# Mutating a nanobody against an antibiotic biosynthesis monooxygenase

The target, an antibiotic biosynthesis monooxygenase from Pseudomonadota: MISRRTLIGWLALAPLLASAEENQQQAPKSDTAEQMYGLIGQLVAAPGKRDELASILINGIAGMPGCLSYIVSNDLQDDNALWVTEVWQSKAQHGASLSLDSVRQAIAKGRPLIAGFGQRVETLPLGGQGV

The starting nanobody: QVQLQESGGGLVQAGGSLRLSCAASGSISIFDAMGWYRQAPGKQRELVAHSGFNGYTKYADSVKGRFTISRDNAKNTVYLQMNSLKPEDTAVYYCNAKEFIGSAEWDPYWGQGTQVTVSS

Computed backbone of the complex, before any changes:
Amino acid sequence: MISRRTLIGWLALAPLLASAEENQQQAPKSDTAEQMYGLIGQLVAAPGKRDELASILINGIAGMPGCLSYIVSNDLQDDNALWVTEVWQSKAQHGASLSLDSVRQAIAKGRPLIAGFGQRVETLPLGGQGV
Amino acid sequence: QVQLQESGGGLVQAGGSLRLSCAASGSISIFDAMGWYRQAPGKQRELVAHSGFNGYTKYADSVKGRFTISRDNAKNTVYLQMNSLKPEDTAVYYCNAKEFIGSAEWDPYWGQGTQVTVSS
Repeated sequence: MISRRTLIGWLALAPLLASAEENQQQAPKSDTAEQMYGLIGQLVAAPGKRDELASILINGIAGMPGCLSYIVSNDLQDDNALWVTEVWQSKAQHGASLSLDSVRQAIAKGRPLIAGFGQRVETLPLGGQGV
Repeated sequence: QVQLQESGGGLVQAGGSLRLSCAASGSISIFDAMGWYRQAPGKQRELVAHSGFNGYTKYADSVKGRFTISRDNAKNTVYLQMNSLKPEDTAVYYCNAKEFIGSAEWDPYWGQGTQVTVSS
């Protein structure tokens, strides 16, 4: 079964210029969400490896330029599954993050602990507390 | 371009066995996960089994103990050994592969499907 959202996620691999990379005090954004970029995805860890995988993701991803929120959560119904929820200032900054050494190192450490993948969706964040 | 080719489907009596194979070809050499989904008539496609890069596996509850997934990373091939088949296992079986490319991101690839029919 192929999700339309999964196909869109492939575009994030492109090395994009961070043209929307802004670090100034922000006026409230308009109601259009096209500037921000969100991802929600499920990773399935190998049995007994969920906590280790979560730690690698949490520690390896902290402090990325343009990342507004990065949350790793246990699935309450599947003891091996994690959910990752991400909000970015722009899709371009998300794409650029995939080339960071810290992210590549986290991917390399985490890869052996992954047994599978669940649903994945791209979102247009409209704002909210904490972003 | 990546292509996935399934084989090994067919008609089998209840209680019998089948072994499905799925070979990947194209520009990608190793997938982070390979697995099998199935879709019975009138139903949604559902996960049967996943195998991760280091051989860790996950199975749907309905097939645990009867089905075994395995991989040959050198051949980019995943196998599904299906034992003790039941009529409710009748479905089209689809090979799936995923390349982990980032935190919450992967590229999914699908095969064309192979029919498995289990008769009583």

The site on the target combined strands carrying Leu39 to Leu43, Tyr70, Val84, Glu86 and Ala115 to Arg120 with helices carrying His94, Leu98, Ile107 and Arg111, plus a few loop residues. Numbering is sequential along each chain, not by an antibody scheme.

All poses and binding outcomes here were computed by structure prediction, and none was measured. Each step mutated the best nanobody so far, called the reference, and was compared with it.

## Step 1: Tyr56Val and Lys58Val

With Tyr56Val and Lys58Val in CDR2, predicted affinity decreased. Neither the starting nanobody nor the mutant could be placed reliably on the target, so contacts offered no explanation.

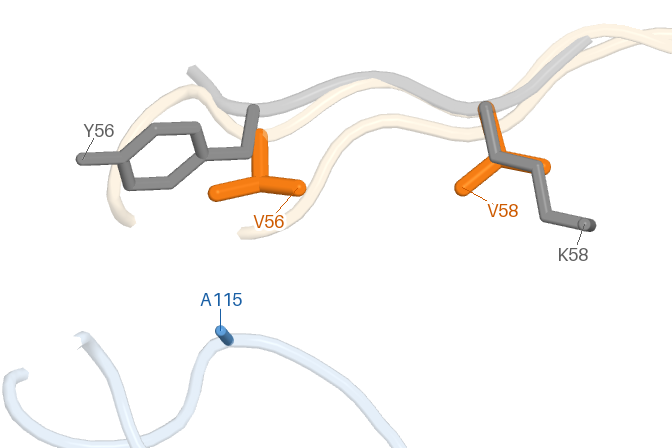
Tyr56Val and Lys58Val near target Ala115, with the old binder laid onto the new pose, old side chains gray, new ones orange and target residues blue. Only one of the repeated predictions is pictured each time, with dashes for its possible hydrogen bonds; a bond that most other predictions lack is treated as absent in the text.

## Step 2: Tyr56Leu

Tyr56Leu was predicted to impair binding. Again there was no trustworthy pose to interpret, and the starting sequence remained the reference.

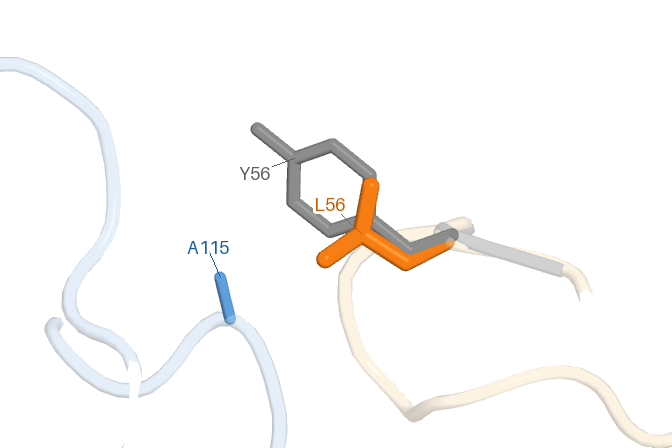
Tyr56Leu near target Ala115, with the old binder laid onto the new pose.

## Step 3: Ala33Leu

Ala33Leu in CDR1 gave a predicted gain and was kept. A defined pose emerged, with the leucine against target Ala115, Gly116 and Phe117. The longer hydrophobic side chain plausibly reached a strand surface that alanine could not.

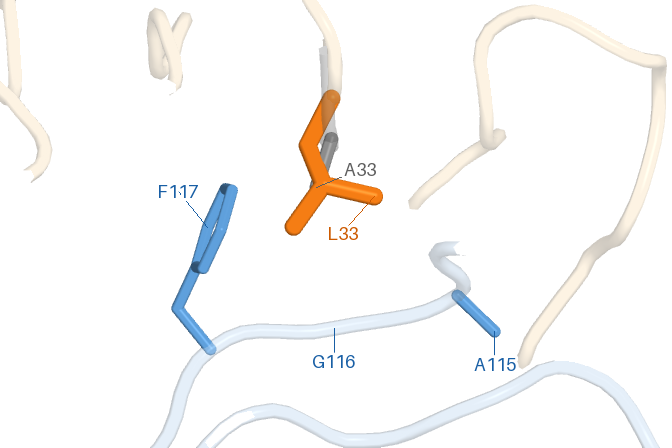
Ala33Leu beside target Ala115, Gly116 and Phe117.

## Step 4: Ile30Val and Ser103Pro

With Ile30Val in CDR1 and Ser103Pro in CDR3, predicted affinity increased greatly, and both were carried forward. Binder residue 30 lay against target Arg111 before and after. Residue 103 traded a hydrogen bond to target Glu86 for packing against target Ile61 and Tyr70.

Next door, the backbone of binder Ala104 switched its hydrogen bond from target Glu86 to Arg120, and the residue met target Leu39. Binder Asn54 also gained a hydrogen bond to the backbone of target Pro112. Proline may have stiffened the loop while supplying nonpolar surface, though this step did not separate the two mutations.

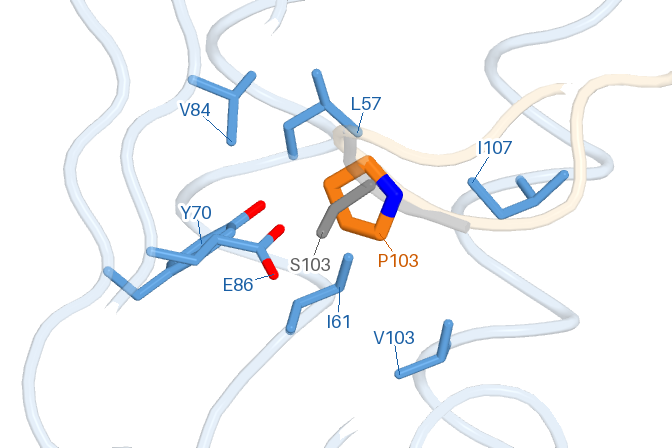
Ser103Pro among target Ile61, Tyr70 and Glu86.

## Step 5: Leu33Glu

Leu33Glu left predicted affinity about the same and was not adopted. Glutamate still touched target Phe117 and hydrogen-bonded to its backbone, but contact with target Gly116 disappeared, as did the bond from binder His50 to the backbone of target Ala115. These changes seemed to cancel.

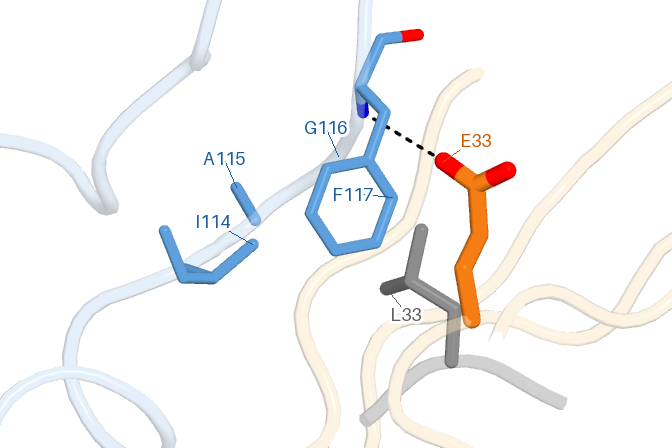
Leu33Glu beside target Ala115, Gly116 and Phe117.

## Step 6: Pro103Ala

Pro103Ala caused a large predicted loss, so proline stayed. Its ring had rested on target Ile61 and Tyr70, whereas the alanine mutant had no reliable pose. This single mutation showed that proline mattered, presumably through packing, backbone restraint or both.

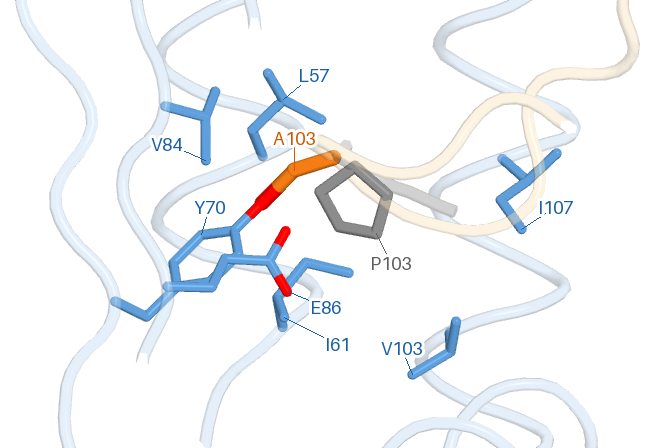
Pro103Ala among target Ile61, Tyr70 and Glu86.

## Step 7: Gly102Leu and Glu105Asp

Gly102Leu and Glu105Asp in CDR3 were predicted to be very harmful and were discarded. The pose became uncertain. In the reference, glycine had grazed target Leu98 and Ile107, while glutamate had met target Leu98 and formed a salt bridge with Arg120. Leucine might have crowded the loop, or the shorter aspartate might have missed the arginine.

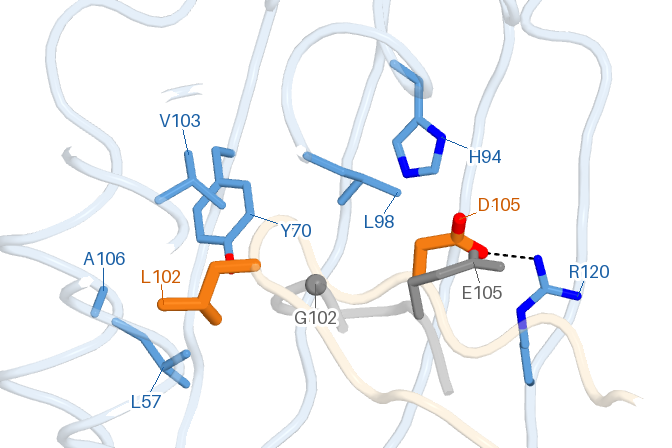
Gly102Leu and Glu105Asp near target His94, Leu98 and Arg120.

## Step 8: Lys98Ile

Lys98Ile in CDR3 was predicted to improve binding and joined the reference. Both side chains contacted target Phe117, but an uncharged, branched one probably suited the aromatic ring better. The gain came despite binder Asn54 losing its hydrogen bond to target Pro112 and binder Tyr56 leaving target Ala115.

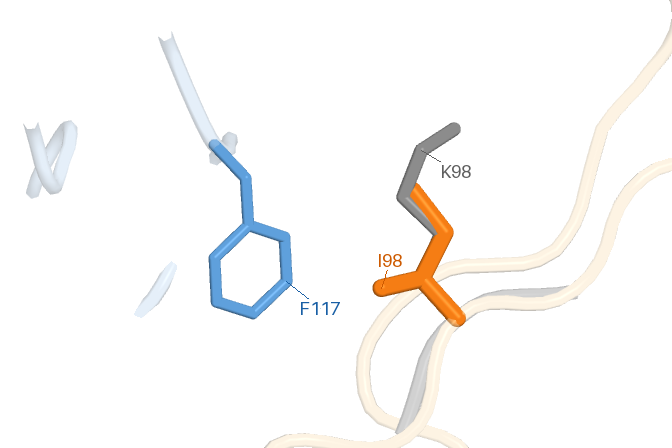
Lys98Ile beside target Phe117.

## Step 9: Phe53Tyr and Phe100Leu

After Phe53Tyr in CDR2 and Phe100Leu in CDR3, predicted affinity was higher, and both were retained. Tyrosine leaned on target Arg111 as phenylalanine had. Leucine kept target Ile107 and Phe117 but gave up Leu43 and Ile114, and binder Trp106 lost target Gln42. The contacts did not explain the gain, and neither mutation could be credited alone.

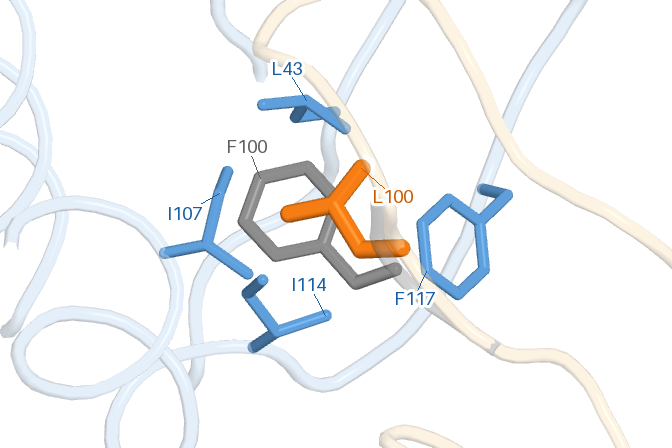
Phe100Leu among target Leu43, Ile107, Ile114 and Phe117.

## Step 10: Asp32Pro and Ile98Asp

Asp32Pro in CDR1 with Ile98Asp sharply decreased predicted affinity, and the reference stood. Proline kept contact with target Arg111 and Phe117 and added Ile114, but could not replace the salt bridge to Arg111. The new aspartate put a charge against Phe117, and either change could have been costly.

Elsewhere, binder His50 and Ala104 lost their hydrogen bonds to the target, and Ala104 left target Leu39. Extra packing by binder Leu33 and Leu100 evidently did not compensate.

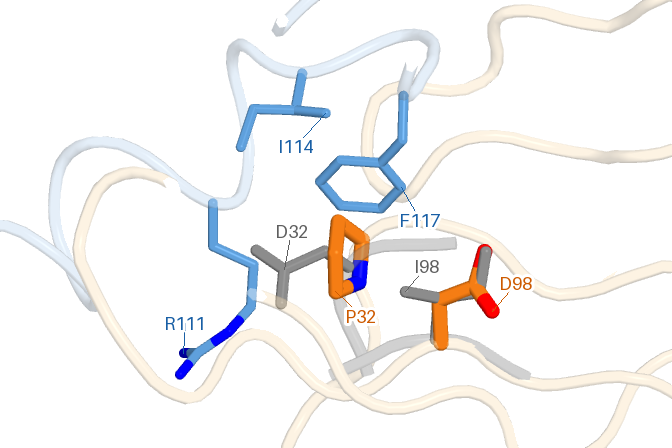
Asp32Pro and Ile98Asp near target Arg111, Ile114 and Phe117.

## Step 11: Glu99Arg and Pro108Thr

Glu99Arg and Pro108Thr in CDR3 were predicted to be harmless, but offered no advantage and were not kept. Neither original residue touched the target consistently, nor did the threonine. The arginine approached the like charge of target Arg111 without an evident net penalty.

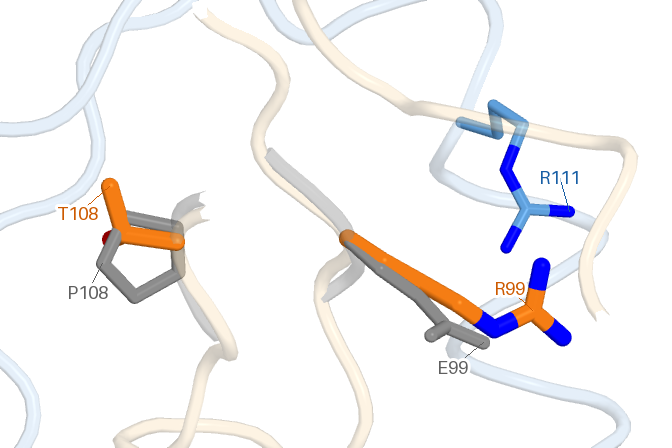
Glu99Arg and Pro108Thr with target Arg111.

## Step 12: Ile101Leu

Ile101Leu in CDR3 made little difference to predicted affinity, so isoleucine remained. Packing against target Leu98 gave way to glancing contacts with target Leu98, Val103 and Ile107, suggesting some latitude in side-chain shape.

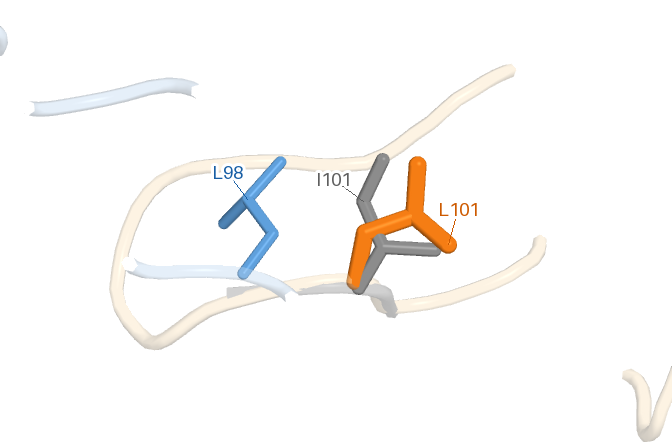
Ile101Leu beside target Leu98.

## Step 13: Glu105Tyr

With Glu105Tyr, predicted affinity was essentially unchanged, and the reference kept glutamate. Tyrosine gave up the salt bridge to target Arg120 but packed against that arginine and target Leu39, His94 and Leu98. Binder Ala104 lost its Leu39 contact and Arg120 hydrogen bond while meeting target Glu86, and binder Trp106 reached target Gln119. Broader packing apparently offset the lost polar interactions.

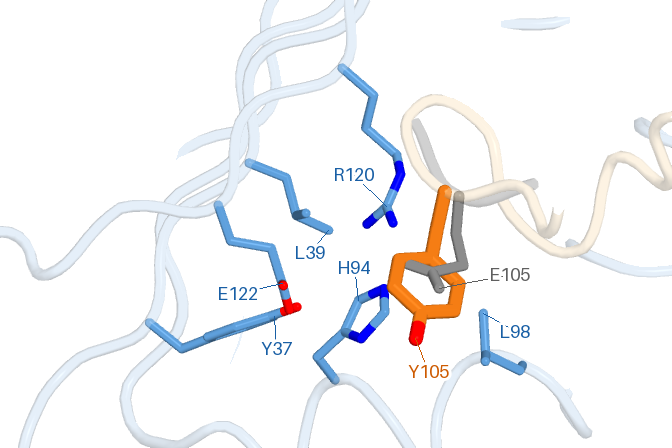
Glu105Tyr among target Leu39, His94, Leu98 and Arg120.

## Step 14: Leu33Lys and Ala104Pro

Leu33Lys and Ala104Pro were predicted to impair binding severely and were dropped. No dependable pose remained. Proline lacks an amide hydrogen and could have disrupted the backbone bond to target Arg120, while lysine may have suited target Phe117 poorly. Glutamate had been tolerated at binder position 33, however, so merely being charged was an unlikely explanation.

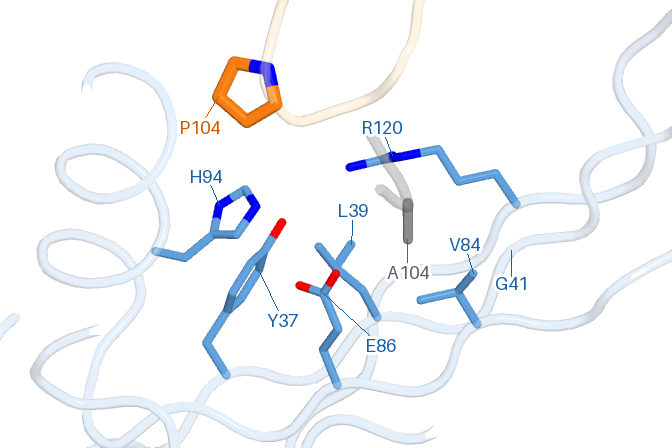
Ala104Pro near target Leu39, Val84 and Arg120, with the variant laid onto the earlier pose.

## Step 15: Val30Leu and Ala104Met

Val30Leu with Ala104Met produced a large predicted loss and was rejected. Leucine still met target Arg111. Methionine preserved alanine's contacts and added target Gly41, Leu43 and Glu86, and binder Pro103 reached target Leu57. But binder Trp106 lost that same Gly41 and Leu43, and binder Glu105 left target His94. Methionine may have displaced the tryptophan, although it was not tested alone.

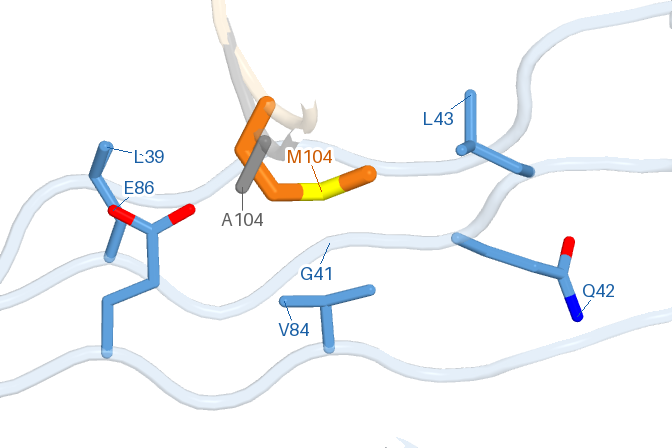
Ala104Met among target Leu39, Gly41, Leu43, Val84 and Glu86.

## Step 16: Asp32Trp

With Asp32Trp, predicted affinity was far lower, and aspartate stayed. It had lain against target Phe117 and paired with target Arg111, whereas the mutant could not be placed with confidence. Lost charge, added bulk or both were likely responsible.

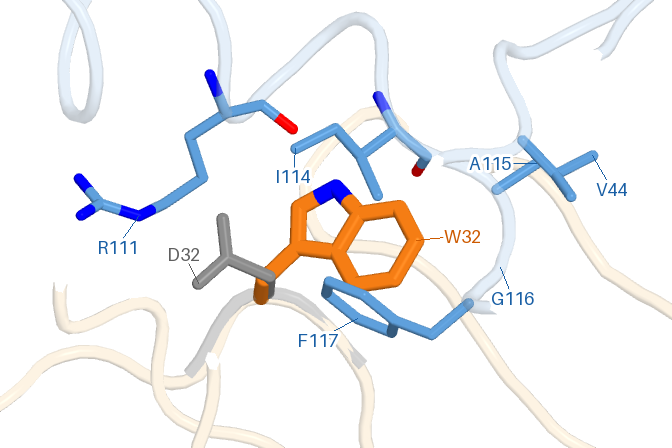
Asp32Trp near target Arg111 and Phe117, with the variant laid onto the earlier pose.

## The final design and what the target favored

The best design emerged from step 9, carrying Ile30Val, Ala33Leu, Phe53Tyr, Lys98Ile, Phe100Leu and Ser103Pro. Its interface was confidently modelled, and its predicted affinity was far higher than at the start.

The final sequence: QVQLQESGGGLVQAGGSLRLSCAASGSISVFDLMGWYRQAPGKQRELVAHSGYNGYTKYADSVKGRFTISRDNAKNTVYLQMNSLKPEDTAVYYCNAIELIGPAEWDPYWGQGTQVTVSS

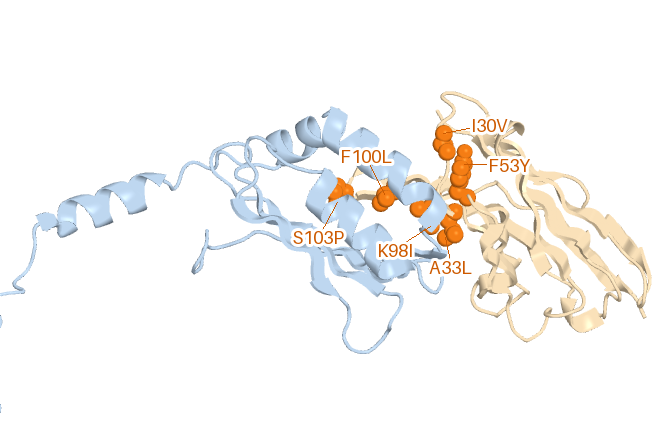
The final complex, with the target pale blue, the binder pale orange and side chains differing from the start as orange spheres.

The predictions favored nonpolar side chains around target Phe117, supplied by binder Leu33, Ile98, Leu100 and Trp106, though a hydrogen-bonding glutamate was tolerated at 33. At target Arg111 they favored the small, acidic binder Asp32, with Val30 and Tyr53 packing alongside. Binder His50 added a hydrogen bond to the target backbone.

In CDR3, they favored proline at 103 against target Ile61 and Tyr70, and a small alanine at 104. Binder position 101 accepted isoleucine or leucine, and 105 accepted glutamate or tyrosine against target Arg120.

They argued against alanine at binder position 103 and tryptophan at 32. Less certainly, because these came in pairs, they also disfavored bulk at 102 or 104, proline at 32 or 104, and aspartate at 98.